User: A tryptophan on a helix of nitrile hydratase subunit beta marks the site this 87-residue minibinder faces.

Target: MTEGTRQRFAPGDLVRTRAGDPDGHTRLPRYARGQRGRVVEVAGSWPLADEVAGRSPAPRVEPVYIVAFAADELWGEGAHEVTVELWQSYLEEPEELEEPE

Starting binder: GNNYYSVDLRSRKDAVTLSIKEQDAESGRILMRVTFTFAPGKVPSHEEENTDDPEAGRRTALRRAEEIEDPVLRRNAEAAIREFFAQ

In silico complex, binder last:
């Protein structure tokens, strides 16, 4: 089995956070779920916080990103940004436009 | 195991940052970190405060957020702080 998950995103990339709760002990804050953000920096690769908190004997190692969110998108007001350090499994590609058939 | 919480309010020439961090006590790994970055103002820098008591961490973070002059930023920071410690 391959150690560590391959990095999928780079600084400047747009991402979307997962909207739902996966299993139990996630460290994706509720206000940031299902939101578009921008990758500011790749912070490194670390064991997934959910599995560390759940006392897994072999937590998966994933890339961790510093992701910026616009405050007005999170709370409806504010011109400032908030950054959150997020594991890759919390992130998805941005939503694509639905194509007509 | 127990977790540690850090609260860091830093005033710099170009920005003020308020950072809150949770670390796993057994591994030392960061489990969560949130940082607010906003315009510089007259906010004193504080020594980073660490605690293994999440309620004390929440009180410290809220106390630091009260030093933010912009009321919109302050309200958003307080909401995020409460969410951080409600997990």
């Amino acid at each position: 089995m391959t150690e560590g998950t391959r990095q999928r995103f780079a600084p400047g990339d747009l991402v979307r956070t997962r909207a739902g709760d996966p299993d139990g002990h996630t460290r994706l804050p509720r206000y940031a779920r299902g939101q578009r953000g921008r990758v500011v920096e790749v912070a490194g690769s670390w064991p997934l916080a959910d599995e560390v908190a759940g006392r897994s004997p072999a937590p998966r190692v994933e890339p961790v990103y510093i992701v910026a969110f616009a405050a007005d998108e999170l709370w409806g007001e504010g011109a400032h940004e908030v950054t959150v350090e997020l594991w890759q499994s919390y992130l998805e590609e941005p939503e694509e436009l639905e194509e007509p058939e | 195991g127990n977790n540690y919480y850090s609260v860091d309010l830093r005033s710099r020439k170009d920005a003020v940052t308020l950072s809150i961090k949770e670390q796993d006590a057994e591994s030392g790994r960061i489990l969560m970190r949130v940082t607010f970055t906003f315009a510089p103002g007259k906010v004193p820098s504080h020594e980073e405060e660490n605690t293994d008591d999440p309620e004390a961490g929440r009180r410290t973070a809220l106390r630091r957020a009260e030093e933010i002059e912009d009321p919109v930023l302050r309200r958003n920071a307080e909401a995020a702080i409460r969410e951080f410690f409600a997990q």

What kind of evidence do we have?

Advisor: Every structure and binding outcome here is a computational estimate, with no measurement behind it. In the model, the binder's third strand pairs with a target strand, while its second helix lies against that tryptophan, Trp75.

User: What does p.Glu22Asp+p.Met32Tyr+p.Val72Asn+p.Asn76Tyr do to the binder?

Advisor: On its strands, Glu22 forms a salt bridge with target Arg27, and Met32 rests on target Arg27 and Pro29. On its helix, Val72 meets target Glu77, and Asn76 meets target Trp75, Glu77 and His80. The mutant ranks far lower than the start. It cannot be placed reliably on the target, so contacts offer no explanation.

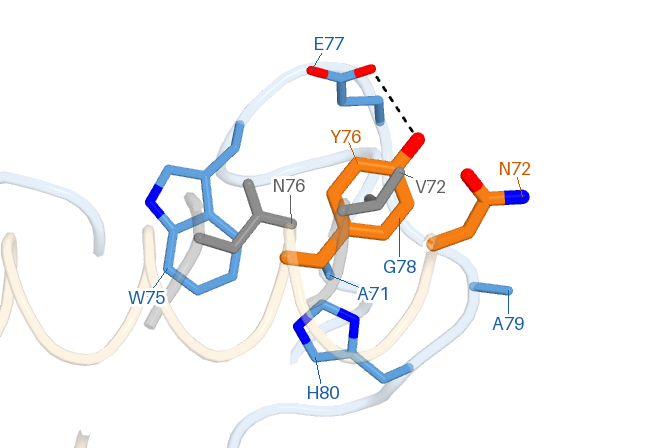
Binder p.Asn76Tyr+p.Val72Asn, with old side chains gray, new ones orange, and target residues including Trp75, Glu77 and His80 blue. Dashes in these pictures mark polar contacts in a single prediction; the text counts only contacts that most of the models share.

User: And p.Arg29Glu+p.Phe36Pro+p.Val72Leu+p.Asn76Asp?

Advisor: Besides the same two helix positions, this changes loop residue Arg29, against target Trp46 and Pro47, and strand residue Phe36, against target Trp75 and Val82. The modelled interface deteriorates. The binder shifts, its Glu29 finds no steady partner, and its Pro36 only grazes the target. Losing the aromatic ring may contribute.

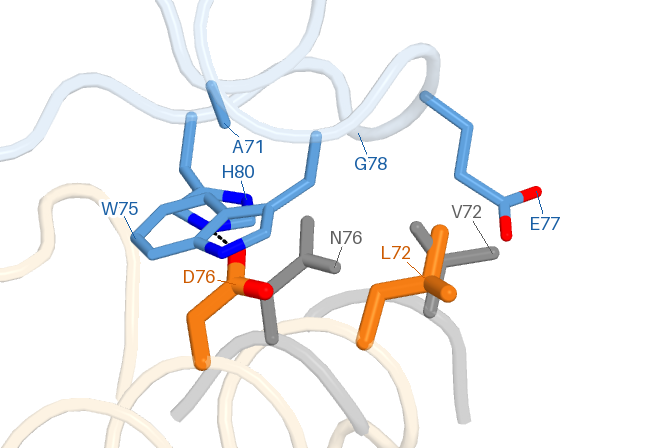
Binder p.Asn76Asp+p.Val72Leu beside target Trp75, Glu77 and His80.

User: What about p.Arg29Gln alone?

Advisor: This replaces the arginine lying on target Trp46 and Pro47. The mutant is predicted to bind far more tightly and becomes the best design so far. Gln29 keeps both contacts and hydrogen-bonds to the Pro47 backbone. Elsewhere, binder Phe36 reaches target His80, and binder Glu83 reaches target Pro29. An uncharged side chain probably suits the nonpolar tryptophan and proline rings better than arginine does.

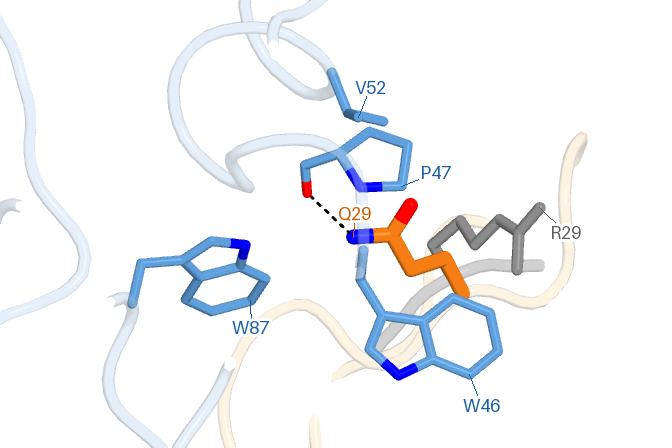
Binder p.Arg29Gln near target Trp46, Pro47, Val52 and Trp87.

User: How does p.Gln29Gly+p.Ile30Ser+p.Met32Arg+p.Gly57Ala fare?

Advisor: Gln29 holds those rings, Ile30 brushes target Glu85 and Trp87, Met32 covers target Arg27 and Pro29, and Gly57 has no target partner. The mutant comes out far behind in the prediction. Ser30 hydrogen-bonds to target Glu85, but Gly29 loses its hold, Arg32 brings positive charge beside target Arg27, and salt bridges to target Arg55 disappear. Lost packing and repulsion are both plausible causes.

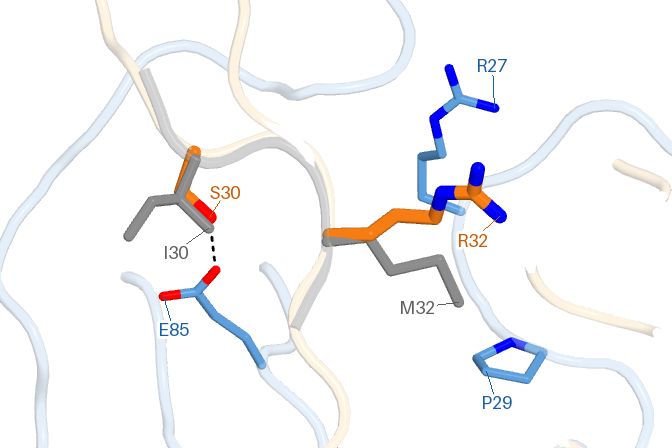
Binder p.Met32Arg+p.Ile30Ser with target Arg27, Pro29 and Glu85.

User: And p.Phe36Pro+p.Arg75Ala?

Advisor: Binder Phe36 nestles among target Trp75, His80 and Val82, and binder Arg75 pairs with target Glu77. This is a much poorer predicted binder. Pro36 only skims target Glu81 and Val82, and the salt bridge is gone. Proline also lacks the backbone NH used in strand pairing, though either substitution could be responsible.

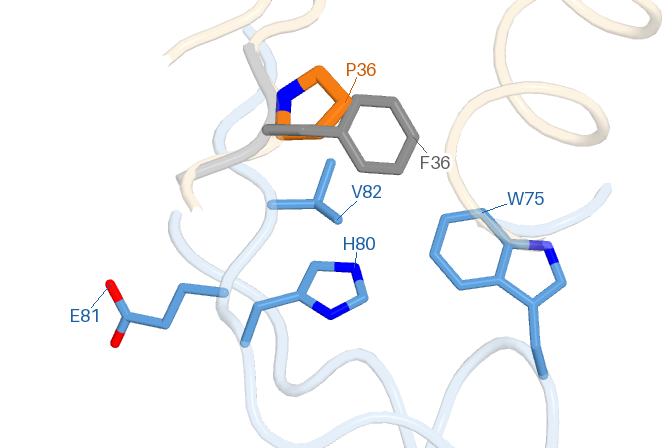
Binder p.Phe36Pro facing target Trp75, His80, Glu81 and Val82.

User: What happens with p.Asp24Ser+p.Gln29His+p.Phe36Tyr+p.Ala80Leu?

Advisor: Gln29 and Phe36 sit as before, Asp24 contacts target Val52 and Arg55, and Ala80 touches target Tyr31 and Trp75. The modelled interface deteriorates sharply. Ser24 disengages, His29 lacks the backbone hydrogen bond, and Tyr36 bonds to target His80 but leaves Trp75. Leu80 keeps alanine's partners, so the two enlarged side chains may compete for room near the tryptophan.

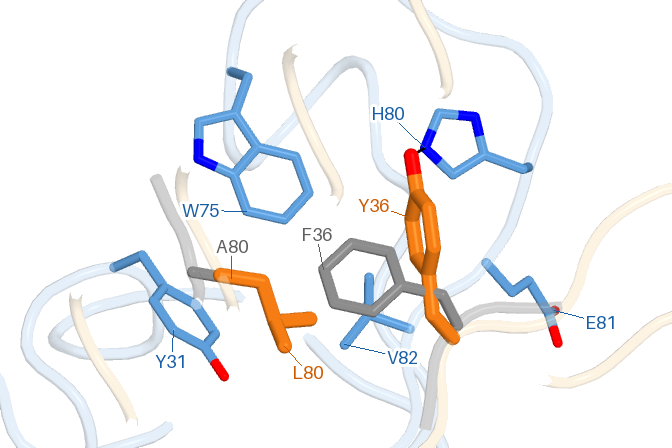
Binder p.Phe36Tyr+p.Ala80Leu among target Tyr31, Trp75, His80 and Val82.

User: And p.Met32Gln+p.Asn76His?

Advisor: Met32 lies on target Arg27 and Pro29, while Asn76 touches target Trp75 and His80 and bonds to the Glu77 backbone. The mutant ranks higher, and both substitutions carry forward. His76 packs against all three of those target residues and hydrogen-bonds to His80. Gln32 retains only target Arg27, and binder Ala80 leaves target Trp75. The histidine ring plausibly helps by combining a broad face with a polar nitrogen.

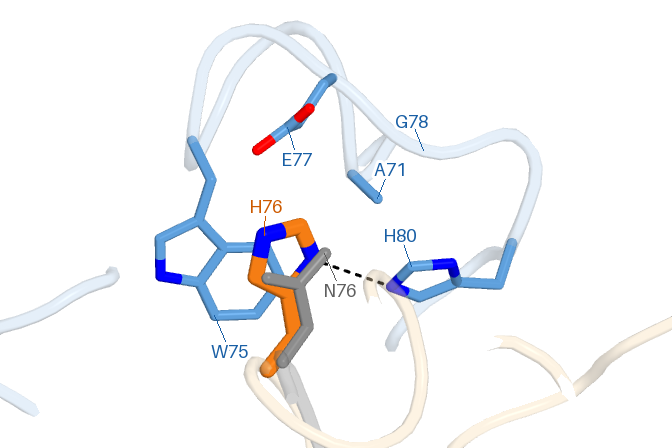
Binder p.Asn76His beside target Trp75, Glu77 and His80.

User: What of p.Asp24Pro+p.Leu31Phe+p.Arg33Leu+p.Ala80Ser?

Advisor: Asp24 now grazes target Val52, Leu31 sits on target Ala49 and Val52, Arg33 forms a salt bridge with target Glu85, and Ala80 meets target Tyr31. The mutant is predicted to bind far more weakly. Phe31 leaves leucine's patch, and Leu33 keeps the backbone pairing without the charge attraction. These losses may outweigh the new hydrogen bond from Ser80 to target Tyr31.

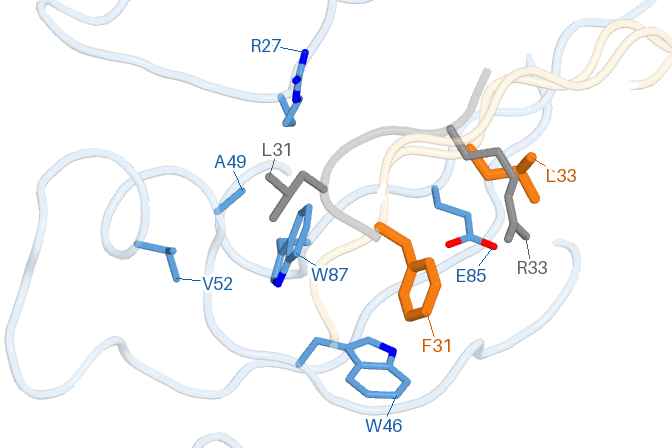
Binder p.Arg33Leu+p.Leu31Phe with target Ala49, Val52, Glu85 and Trp87.

User: What does the reversal p.His76Asn show?

Advisor: His76 spans target Trp75, Glu77 and His80. With asparagine back, the design ranks lower. Asn76 regains its bond to the target Glu77 backbone but gives up packing there and the bond to His80. This isolates a benefit of histidine, probably its fuller fit.

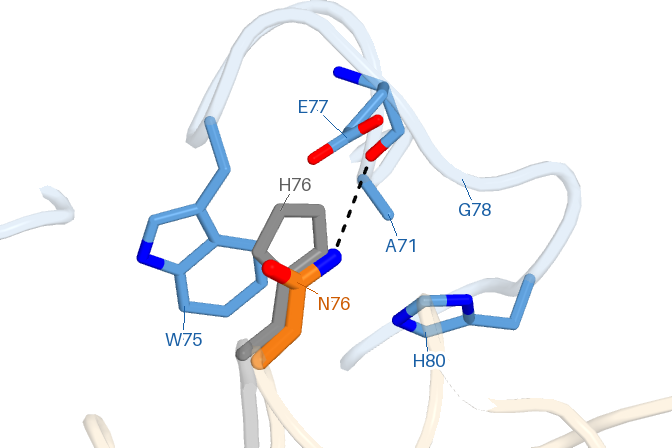
Binder p.His76Asn near target Trp75, Glu77 and His80.

User: And p.Phe36Gln?

Advisor: The phenyl ring touches target Trp75, His80 and Val82. The mutant comes out behind in the prediction. Gln36 keeps only Val82, although binder Phe38 now reaches target His80. A flexible polar chain seems a poor substitute against these target rings.

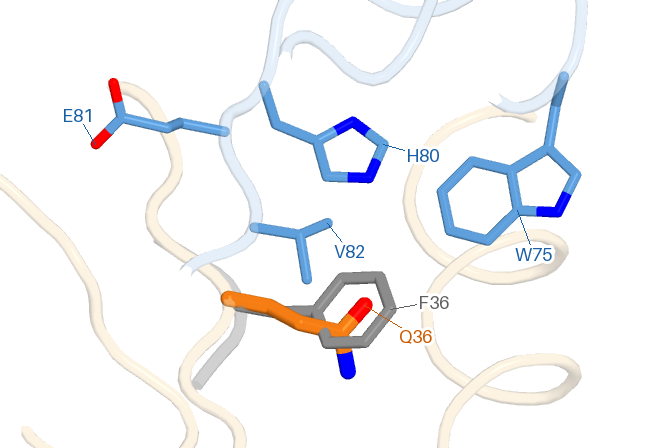
Binder p.Phe36Gln facing target Trp75, His80 and Val82.

User: How about p.Leu31Tyr+p.His76Ile+p.Ala80Tyr+p.Glu83Trp?

Advisor: Leu31 covers target Ala49 and Val52, His76 adjoins target Trp75, Ala80 meets target Tyr31, and Glu83 lies along target Pro29, Arg30 and Tyr31. The mutant ranks far lower. No dependable arrangement of the complex emerges, so crowding by the added aromatic rings is only a guess.

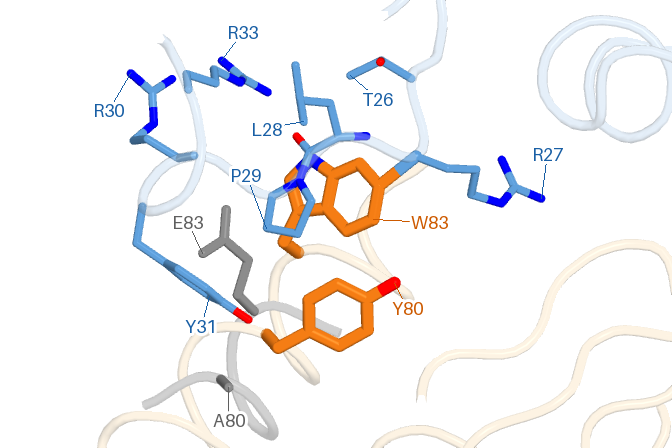
Binder p.Glu83Trp+p.Ala80Tyr by target Pro29, Arg30 and Tyr31.

User: And p.Gly1Gln+p.Glu26Phe+p.Ile30Val+p.Leu73Val?

Advisor: Gly1 and Glu26 have no stable target partners, Ile30 brushes target Glu85 and Trp87, and Leu73 leans on target His80. The modelled interface improves, making this the best design so far. Both valines keep their predecessors' contacts, and Phe26 just reaches target Arg55. Such small differences do not explain the gain.

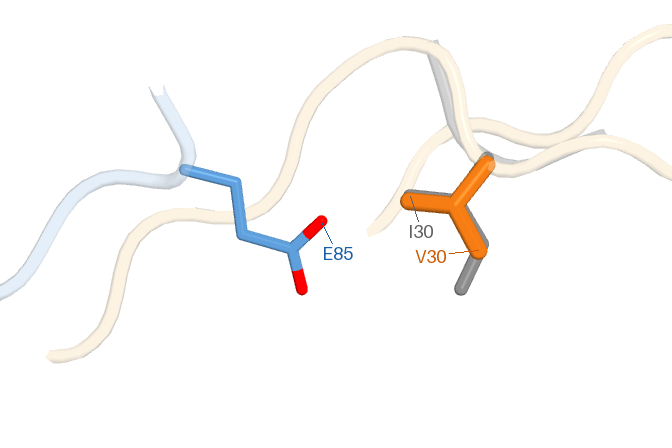
Binder p.Ile30Val next to target Glu85.

User: What does p.Ser27Ala+p.Leu31Lys do?

Advisor: Ser27 skims target Val52, and Leu31 covers target Ala49 and Val52. The result is a poorer predicted binder. Ala27 brushes target Trp46, Lys31 only grazes target Arg27 and Trp87, and binder Asp24 loses target Val52. Lysine's charge probably fits badly on the small hydrophobic patch.

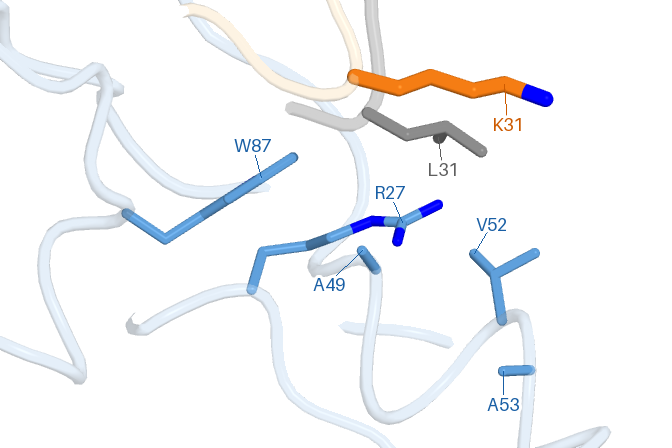
Binder p.Leu31Lys among target Arg27, Ala49, Val52 and Trp87.

User: And p.Val72Met?

Advisor: Val72 rests against target Glu77. The prediction is essentially unchanged, so valine stays. Methionine makes the same contact, apparently gaining nothing from its length.

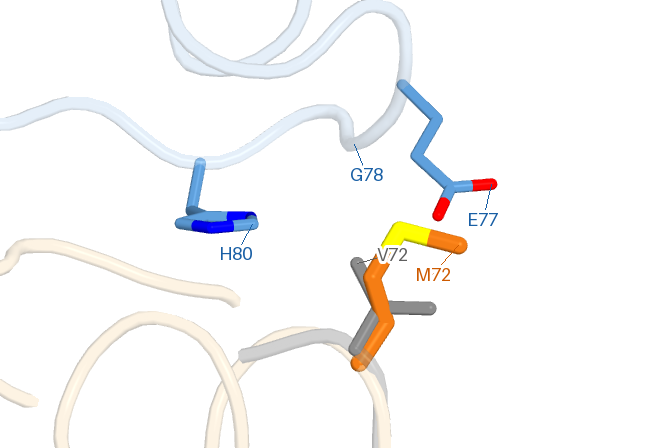
Binder p.Val72Met beside target Glu77, Gly78 and His80.

User: What about p.Ser19Thr+p.Ala39Lys+p.Glu47Leu+p.Asp52Asn?

Advisor: Ser19, on the binder's second strand, and the three loop residues make no lasting target contact. The mutant ranks about level and is not kept. The replacements also stay off the interface, which is probably why.

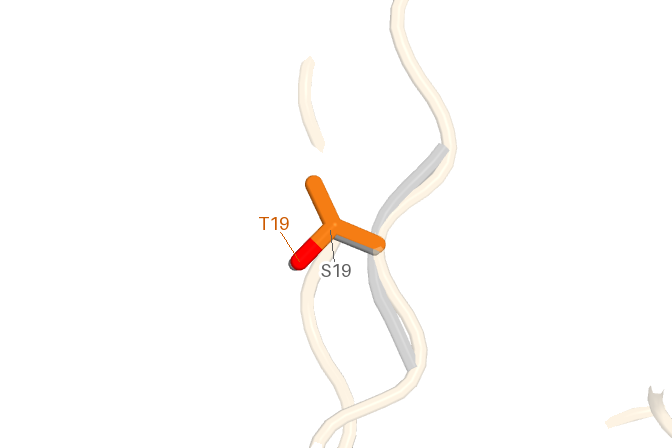
Binder p.Ser19Thr, with no target residue near enough to draw.

User: And p.Gln1Gly+p.Gln29Gly+p.Val73Leu+p.His76Asn?

Advisor: Gln1 is free of the target, Gln29 holds target Trp46 and Pro47, Val73 touches target His80, and His76 spans target Trp75, Glu77 and His80. The mutant comes out far behind in the prediction. Gly29 scarcely reaches Trp46, Asn76 lacks the His80 bond, and binder Leu31 slips off target Val52, though binder Ala80 regains target Trp75. Asparagine ranks lower by itself, and a more flexible glycine loop may add to the cost.

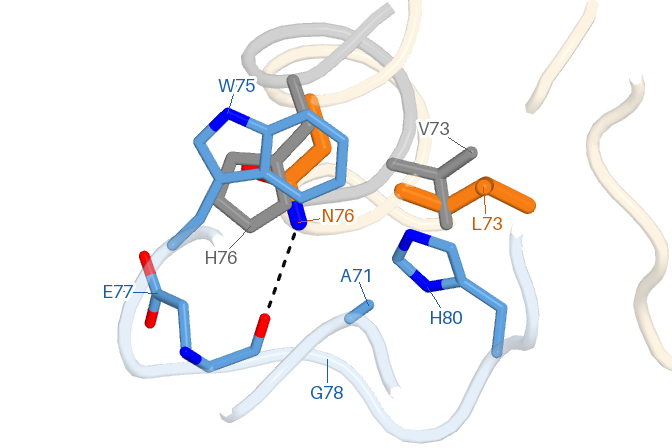
Binder p.His76Asn+p.Val73Leu with target Trp75, Glu77 and His80.

User: How does p.Val72Leu+p.Glu83Val compare?

Advisor: Val72 meets target Glu77, while Glu83 lines target Pro29, Arg30 and Tyr31 and bonds to the Arg30 backbone. Predicted binding is about the same, and neither substitution is kept. Leu72 preserves its contact and Val83 loses only Arg30, suggesting that bond contributes little.

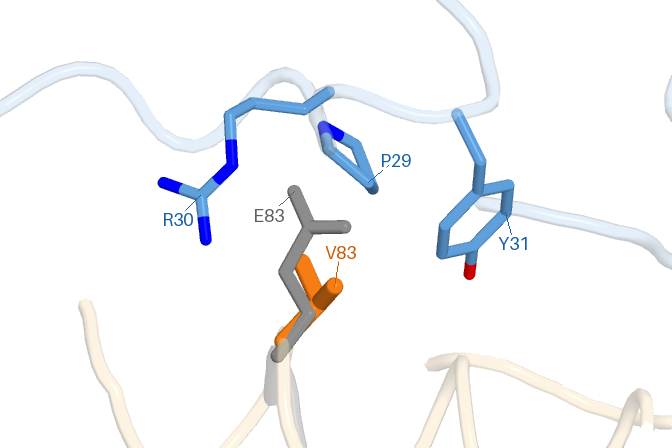
Binder p.Glu83Val along target Pro29, Arg30 and Tyr31.

User: And p.Gln29Met?

Advisor: Gln29 lies on target Trp46 and bonds to the Pro47 backbone. The two designs rank about equally, so glutamine remains. Met29 lacks that bond but packs against target Trp46, Pro47, Val52 and Trp87. Wider hydrophobic contact may compensate, or a neutral, flexible side chain may be enough.

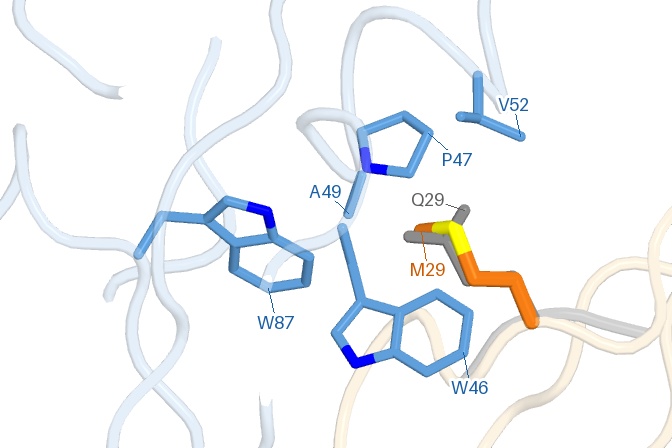
Binder p.Gln29Met among target Trp46, Pro47, Val52 and Trp87.

User: What about p.Glu83Pro?

Advisor: Glu83 runs along the target loop from Pro29 to Tyr31. The ranking hardly moves, and glutamate stays. Pro83 has no steady target contact, so this end of the binder's helix appears to matter little.

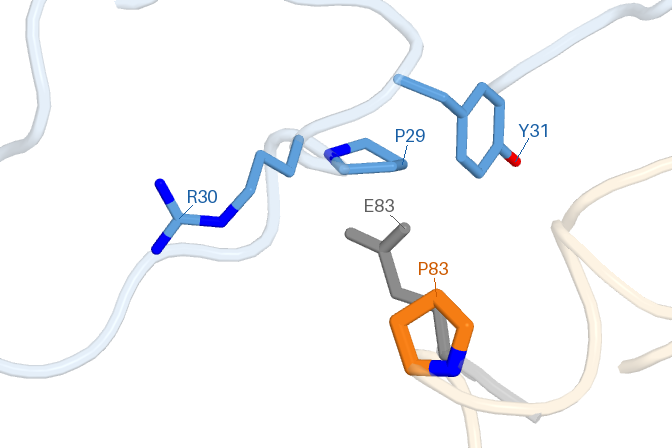
Binder p.Glu83Pro near target Pro29, Arg30 and Tyr31.

User: Which design is best overall?

Advisor: The one carrying p.Gly1Gln+p.Glu26Phe+p.Arg29Gln+p.Ile30Val+p.Met32Gln+p.Leu73Val+p.Asn76His. It ranks far higher than the start, with a confidently predicted interface.

Final binder: QNNYYSVDLRSRKDAVTLSIKEQDAFSGQVLQRVTFTFAPGKVPSHEEENTDDPEAGRRTALRRAEEIEDPVVRRHAEAAIREFFAQ

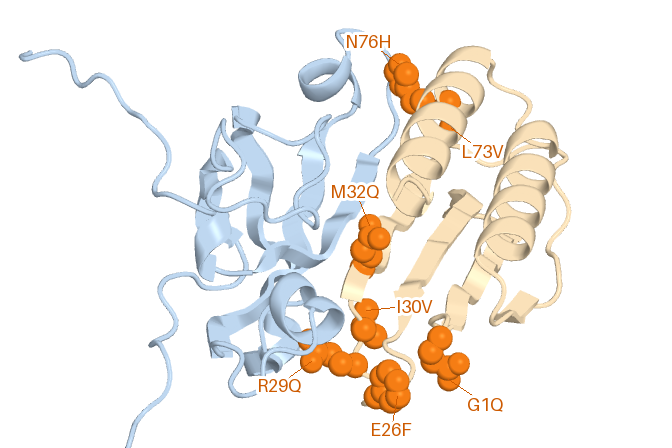
The whole final complex, target pale blue and binder pale orange, with side chains that differ from the start as orange spheres.

User: So what does this target want from a binder?

Advisor: The predictions favor a strand paired with the backbone of target Glu81, Thr83 and Glu85, with well-fitted side chains at each end. At one end, binder Phe36 and His76 set rings against target Trp75 and His80, and single substitutions support both. At the other, binder position 29 does best with neutral glutamine or methionine against target Trp46 and Pro47.

Less directly, the combined mutants favor keeping binder Leu31 on target Ala49 and Val52, along with the salt bridges from binder Glu22, Arg33 and Arg75 to target Arg27, Glu85 and Glu77, respectively. Binder position 72 accepts valine, leucine or methionine, and position 83 can lose its contacts at little predicted cost.

The predictions argue against arginine at binder position 29, glutamine at 36 and asparagine at 76. Glycine at 29, aromatic or charged residues at 31, positive charge at 32 and proline at 36 also look worth avoiding, though they appear only alongside other substitutions.